Student: The target is human Protein Hikeshi (HIKESHI): MFGCLVAGRLVQTAAQQVAEDKFVFDLPDYESINHVVVFMLGTIPFPEGMGGSVYFSYPDSNGMPVWQLLGFVTNGKPSAIFKISGLKSGEGSQHPFGAMNIVRTPSVAQIGISVELLDSMAQQTPVGNAAVSSVDSFTQFTQKMLDNFYNFASSFAVSQAQMTPSPSEMFIPANVVLKWYENFQRRLAQNPLFW

The starting minibinder is: TPYAKAMLLRWRAILYRKRGDLEKAIEKLEEALRLNPKDPYAYLSLGKIYKRKGELEKAKEAFERAIEINPDSPLAWYRLARLYEEEGDTEEALKELEEAYELAPENEEIKKELERLEK

Computed backbone of the complex, before any changes:
């Protein structure tokens, strides 16, 4: 369904479903994280008129979760990069994850995805320094890399999901990631600006 | 695949529920359950819809079914507790709410409701 990527870490593709319309990724050692990428994995799009609101949660000085709206993913923008380095002392946002958070370690942050109506999402305001609204060369490269990875991997995920016994999980064969990495490196070496 | 179709049907039911078309939402969830009969999130959705319709016995049955499938979900226990509270059965509401609290002790909403009912 969804994926979560932090630079220098393995891609997370097994979001914990915490409600009928809500999904969570754990982010251990969150203080070392500056950017998080959230993307749609498979060929199962949102229904027309729906999308995903993306939240970041961290424990405050009392160990209590503070939730902040980072931004959105939609069928039209199936991946997004969020800056979180400046959010670890900010005020919380209105959020839908009340009684739905089932497991929490005080030193672990979370990314929450809530499936919502696009009209409702249009009335939500992300925290001011979370969404990457201006694009520099690194951000553009990262976005292109993720779009390329998403498109490549998603063609394999449907085949693996058909074989998996768990309907809520999607899997990617390990060699798909390596194959994508080798192909991307080769293209980048041939044309550093091919993205 | 049947699992992919069941998931799409659940998401369409969420769309219908949020637009207030509760009968179409139920129809889609029943369709999803024919494809995936042990989907706790379809039962959670049904329970929420039946509660909104005022059909509290059907709502209770749906949440109990969700708990049978996934007893480690604090949300299912919490929603069942709120139904018992609405029926005036504070003793049973406390039992279910304590289960939700044990699964998610850092959840402020569960904690507040537990403290409120113990007064």

Tutor: Every structure and outcome here is computed; none is measured.

Student: Is the M7F+S45K variant a weaker or stronger partner for the target?

Tutor: Far weaker, the prediction suggests. Binder M7 originally rests against target M1 and I44, while binder S45 grazes target E20. The variant cannot be placed reliably, so contacts cannot show which substitution is responsible. The start remains the working design.

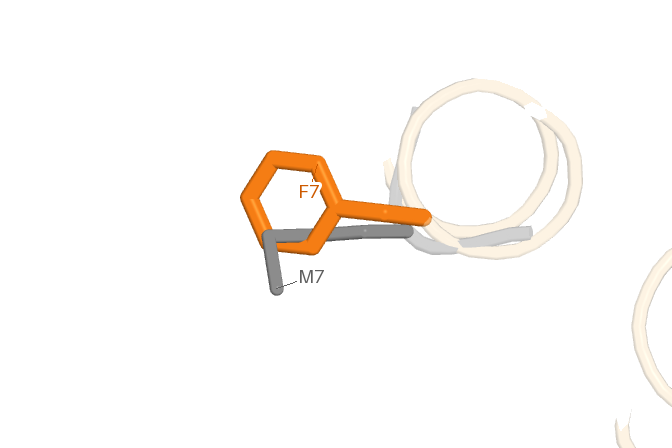
M7F, with the old binder overlaid on the new pose, old side chain gray and new orange; target residues, otherwise blue, are too distant to appear. Throughout, dashed lines are the polar contacts of just the one model drawn; the text counts only contacts that most of the models share.

Student: Would A4V+K5R+L8M likely compromise the binder's hold?

Tutor: Unlikely; the hold is predicted to tighten, and this becomes the working design. In the binder's first helix, V4 reaches target I44, where alanine had no lasting contact. Position 5 stays out of contact, and position 8 shifts from brushing target P45 to brushing I44. Covering that hydrophobic isoleucine plausibly helps, though no substitution is isolated.

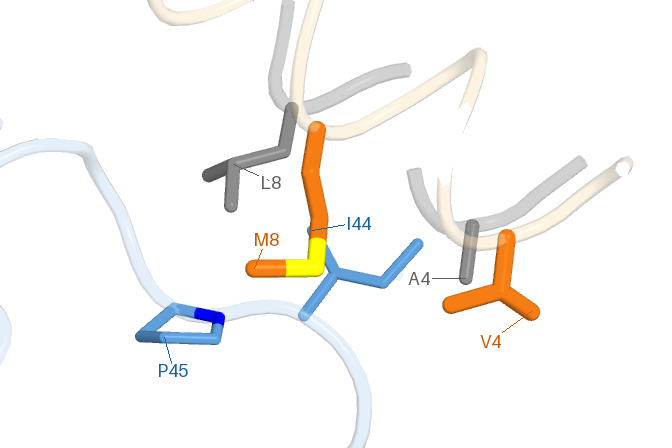
L8M and A4V beside target I44 and P45.

Student: Does V4I+M7F leave binding unchanged?

Tutor: Yes, predicted binding is about the same, so neither is kept. Binder F7 meets target M1 and I44 as methionine did, while I4 touches I44 more lightly than valine. Binder E109 and I110 gain contacts with target G98 and A99, respectively. Larger hydrophobic side chains seem tolerated here, without net benefit.

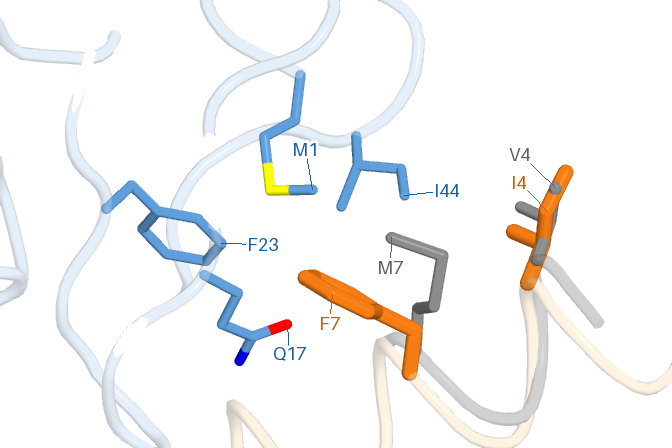
M7F and V4I with target M1, Q17, F23 and I44.

Student: How does S73T+A104D+E106Y alter the way the binder recognises the target?

Tutor: Predicted recognition worsens, and these loop substitutions are dropped. Binder T73 newly contacts target N101, position 104 trades a faint contact with target I102 for one with R104, and Y106 settles against target M64 and P106, where glutamate only skimmed the surface. However, binder R79 loses its salt bridge to target E20, which may outweigh the added packing.

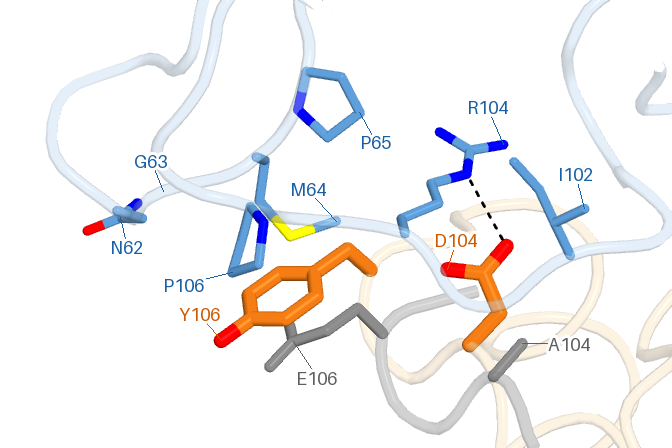
E106Y and A104D near target M64, I102, R104 and P106.

Student: Can I order M8F+L15M without worrying about losing binding?

Tutor: Yes, binding is expected to improve slightly, and both join the working design. In the first helix, F8 still only brushes target I44, and M15 lies against target P47 and M50, as leucine did. Binder E109 gains a contact with target G98, but nothing clearly explains the small improvement.

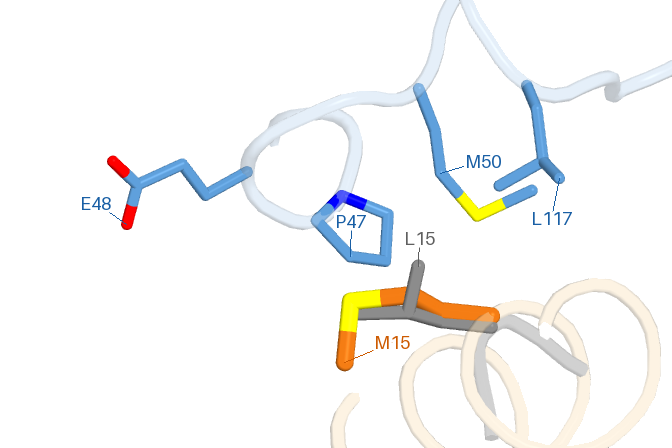
L15M with target P47, E48, M50 and L117.

Student: Does M15L+S45N strengthen how the binder holds onto the target?

Tutor: No, modelled binding gets far weaker, so the working design stands. Beforehand, binder M15 sits on target P47 and M50, and S45, in the third helix, lightly touches target E20. Afterwards no trustworthy arrangement emerges, leaving the cause unresolved.

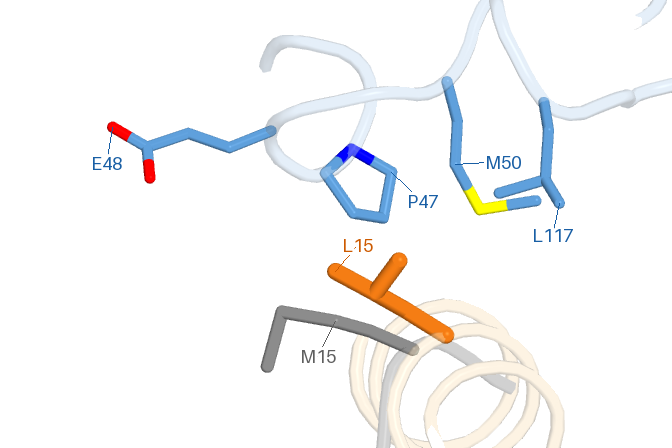
M15L, with the old binder overlaid on the new pose, near target P47, E48, M50 and L117.

Student: Is M15L+K53L+E55D a weaker or stronger partner?

Tutor: Much weaker in the prediction, and it is discarded. Binder L15 keeps target M50 but loses P47; positions 53 and 55 have no stable contact before or after. Binder R17 and K18 lose their salt bridges to target D21, which might matter more than gains such as binder R10's hydrogen bond to the target E20 backbone. No single substitution can be blamed.

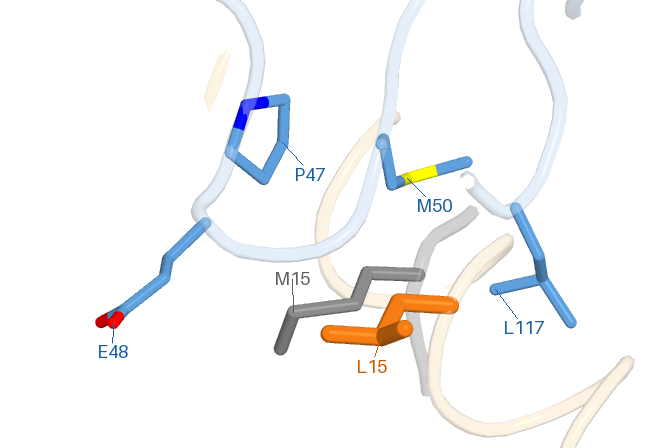
M15L beside target P47, E48, M50 and L117.

Student: Would R10M alone likely compromise the hold?

Tutor: Unlikely; the computed hold stays about the same, and the working design is unchanged. In the first helix, arginine only grazes target Q17 and E20, whereas methionine lies against E20. Other shifts may cancel out: binder Y41 gains target V18, for example, while binder R17 loses its salt bridge to target D21.

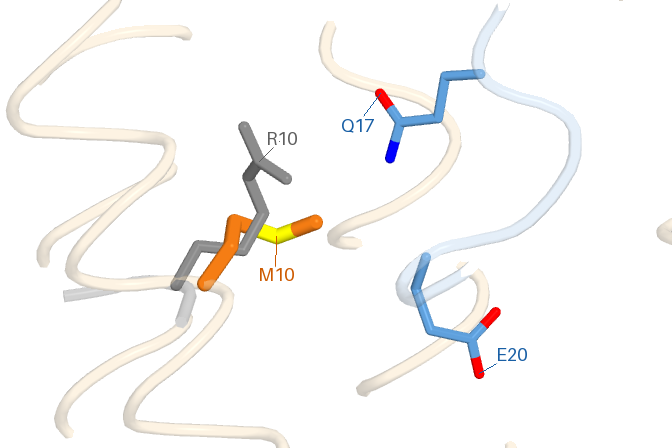
R10M with target Q17 and E20.

Student: Does W11V+Y41H leave binding unchanged?

Tutor: No, predicted binding falls sharply, and neither is kept. Binder W11 nestles among target M1, F2, F23, F46, P47 and V115. Binder Y41, in the third helix, hydrogen-bonds to the target Q17 backbone and lies along Q17, A19 and E20. The variant has no dependable placement. Valine probably underfills the hydrophobic pocket, and histidine may lack tyrosine's reach, but their effects cannot be separated.

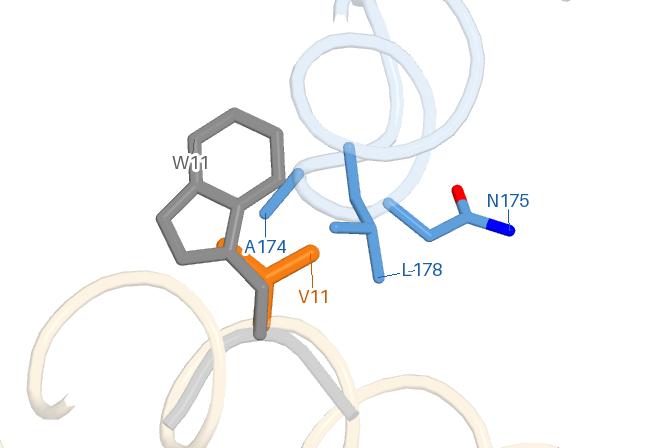
W11V, with the old binder overlaid on the new pose, near target A174, N175 and L178.

Student: How does F8M+R10M+M15L alter recognition?

Tutor: Predicted recognition improves, making this the working design. Binder position 8 still brushes target I44, M10 only grazes E20, and L15 keeps M50 while releasing P47. Binder I14 gains target M50 as K18 loses it, and binder Y41 gains target V18. These modest shifts explain little. Since R10M alone is neutral and M15L also appears in much poorer variants, the combination seems to matter.

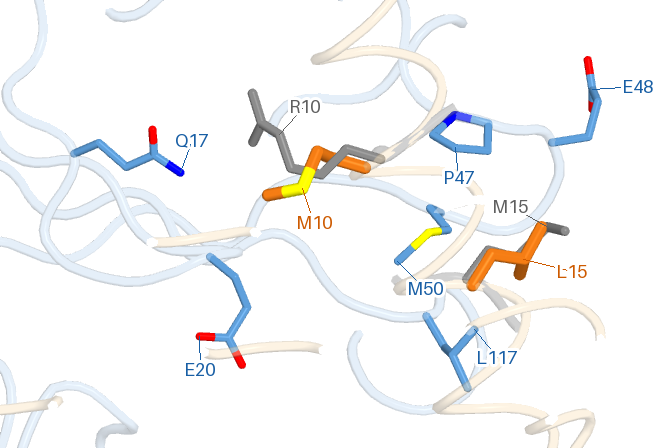
M15L and R10M with target Q17, E20, P47 and M50.

Student: Can I order D21R+E31K+S45N without worrying about losing binding?

Tutor: No, binding is expected to drop slightly, so these are left out. Binder positions 21, in a loop, and 31, in the second helix, stay out of contact, and N45 meets target E20 as serine now does. Binder R17's salt bridge to target D21 and I14's contact with target M50 disappear, while binder R12 gains target P47. Any effect may be indirect.

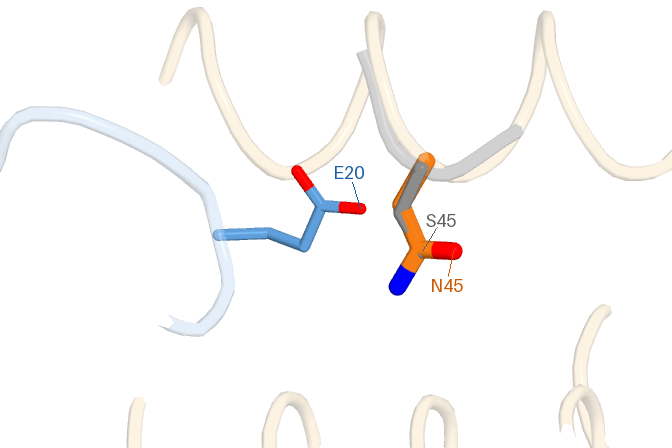
S45N beside target E20.

Student: Does A6V+M10L+S45N strengthen the hold?

Tutor: No, computed binding gets weaker, and the working design stays. Binder position 6 has no lasting contact either way, L10 loses methionine's light touch on target E20, and N45 meets E20 more loosely than serine. Binder W11 also loses target P45, and binder R17 its bridge to target D21. Looser packing around E20 may contribute.

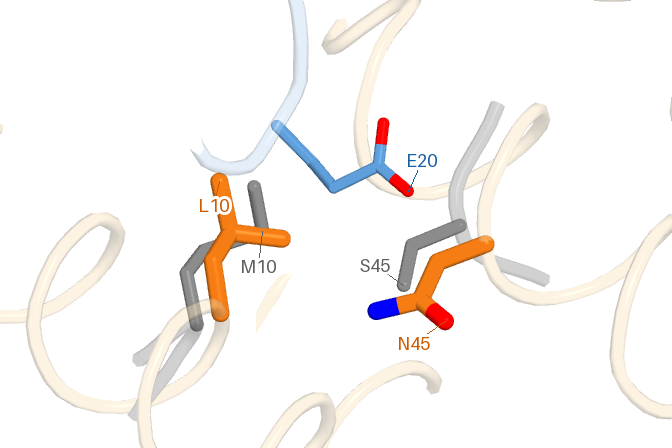
S45N and M10L with target E20.

Student: Is S45N+K48R+E85K a weaker or stronger partner?

Tutor: Apparently neither, by prediction, so it is not adopted. Binder N45 keeps serine's contact with target E20, and R48, also in the third helix, preserves lysine's salt bridge to it, suggesting either positive side chain serves. Binder position 85, in the fifth helix, remains out of contact.

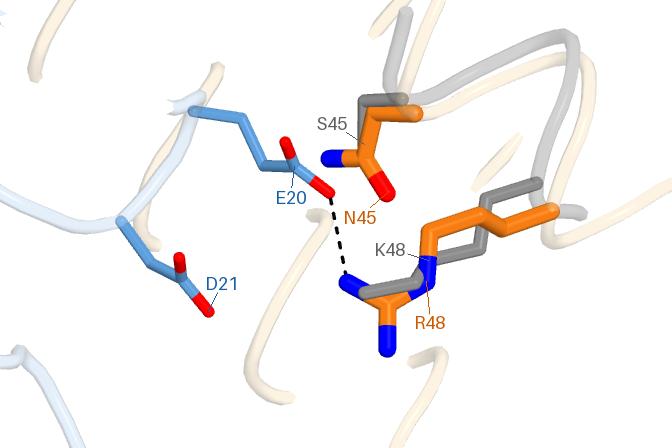
K48R and S45N with target E20 and D21.

Student: Would Y3R+S45N+E55K likely compromise the hold?

Tutor: Unlikely; the modelled hold stays roughly level, and none is carried forward. Binder R3 loses tyrosine's faint contact with target M1, N45 still meets target E20, and loop position 55 stays clear. Binder R17 again loses its bridge to target D21, and I14 its contact with target M50, so those losses need not be costly.

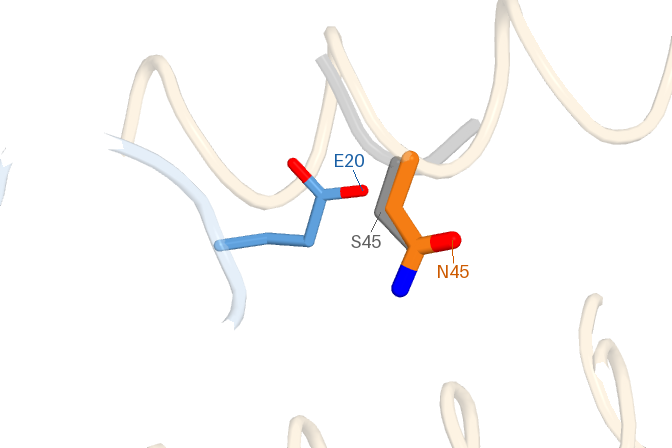
S45N next to target E20.

Student: Which design is best overall?

Tutor: The one carrying A4V+K5R+L8M+R10M, predicted to bind far better than the start, with moderate confidence in its interface: TPYVRAMMLMWRAILYRKRGDLEKAIEKLEEALRLNPKDPYAYLSLGKIYKRKGELEKAKEAFERAIEINPDSPLAWYRLARLYEEEGDTEEALKELEEAYELAPENEEIKKELERLEK

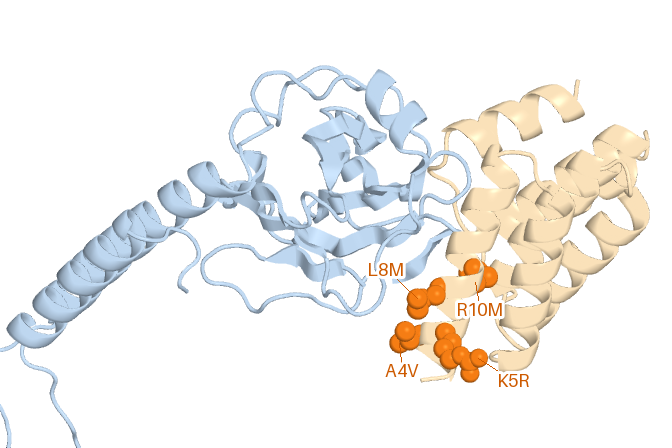
The whole final complex, target pale blue and binder pale orange, with side chains that differ from the start as orange spheres.

Student: What does this target want from a binder?

Tutor: The predictions favor a hydrophobic face on the binder's first helix: a large aromatic, W11, in the pocket around target F2, F23 and F46, nonpolar residues at 4, 7 and 8 near target I44, and I14 plus leucine or methionine at 15 against target M50. They favor keeping binder Y41 along target Q17 to E20, and positive side chains at binder 17, 48 and 79 facing the acidic target E20 and D21. Binder L75, Y78 and N107 complete the interface along the target loop from G98 to M100.

They argue against shrinking binder W11 and Y41 together, or trading R79's salt bridge for extra loop packing. Serine is the safer choice at binder 45, since no variant with lysine or asparagine there improves. Binder positions 8, 10 and 15 are best judged together, with M8, M10 and L15 the favored combination.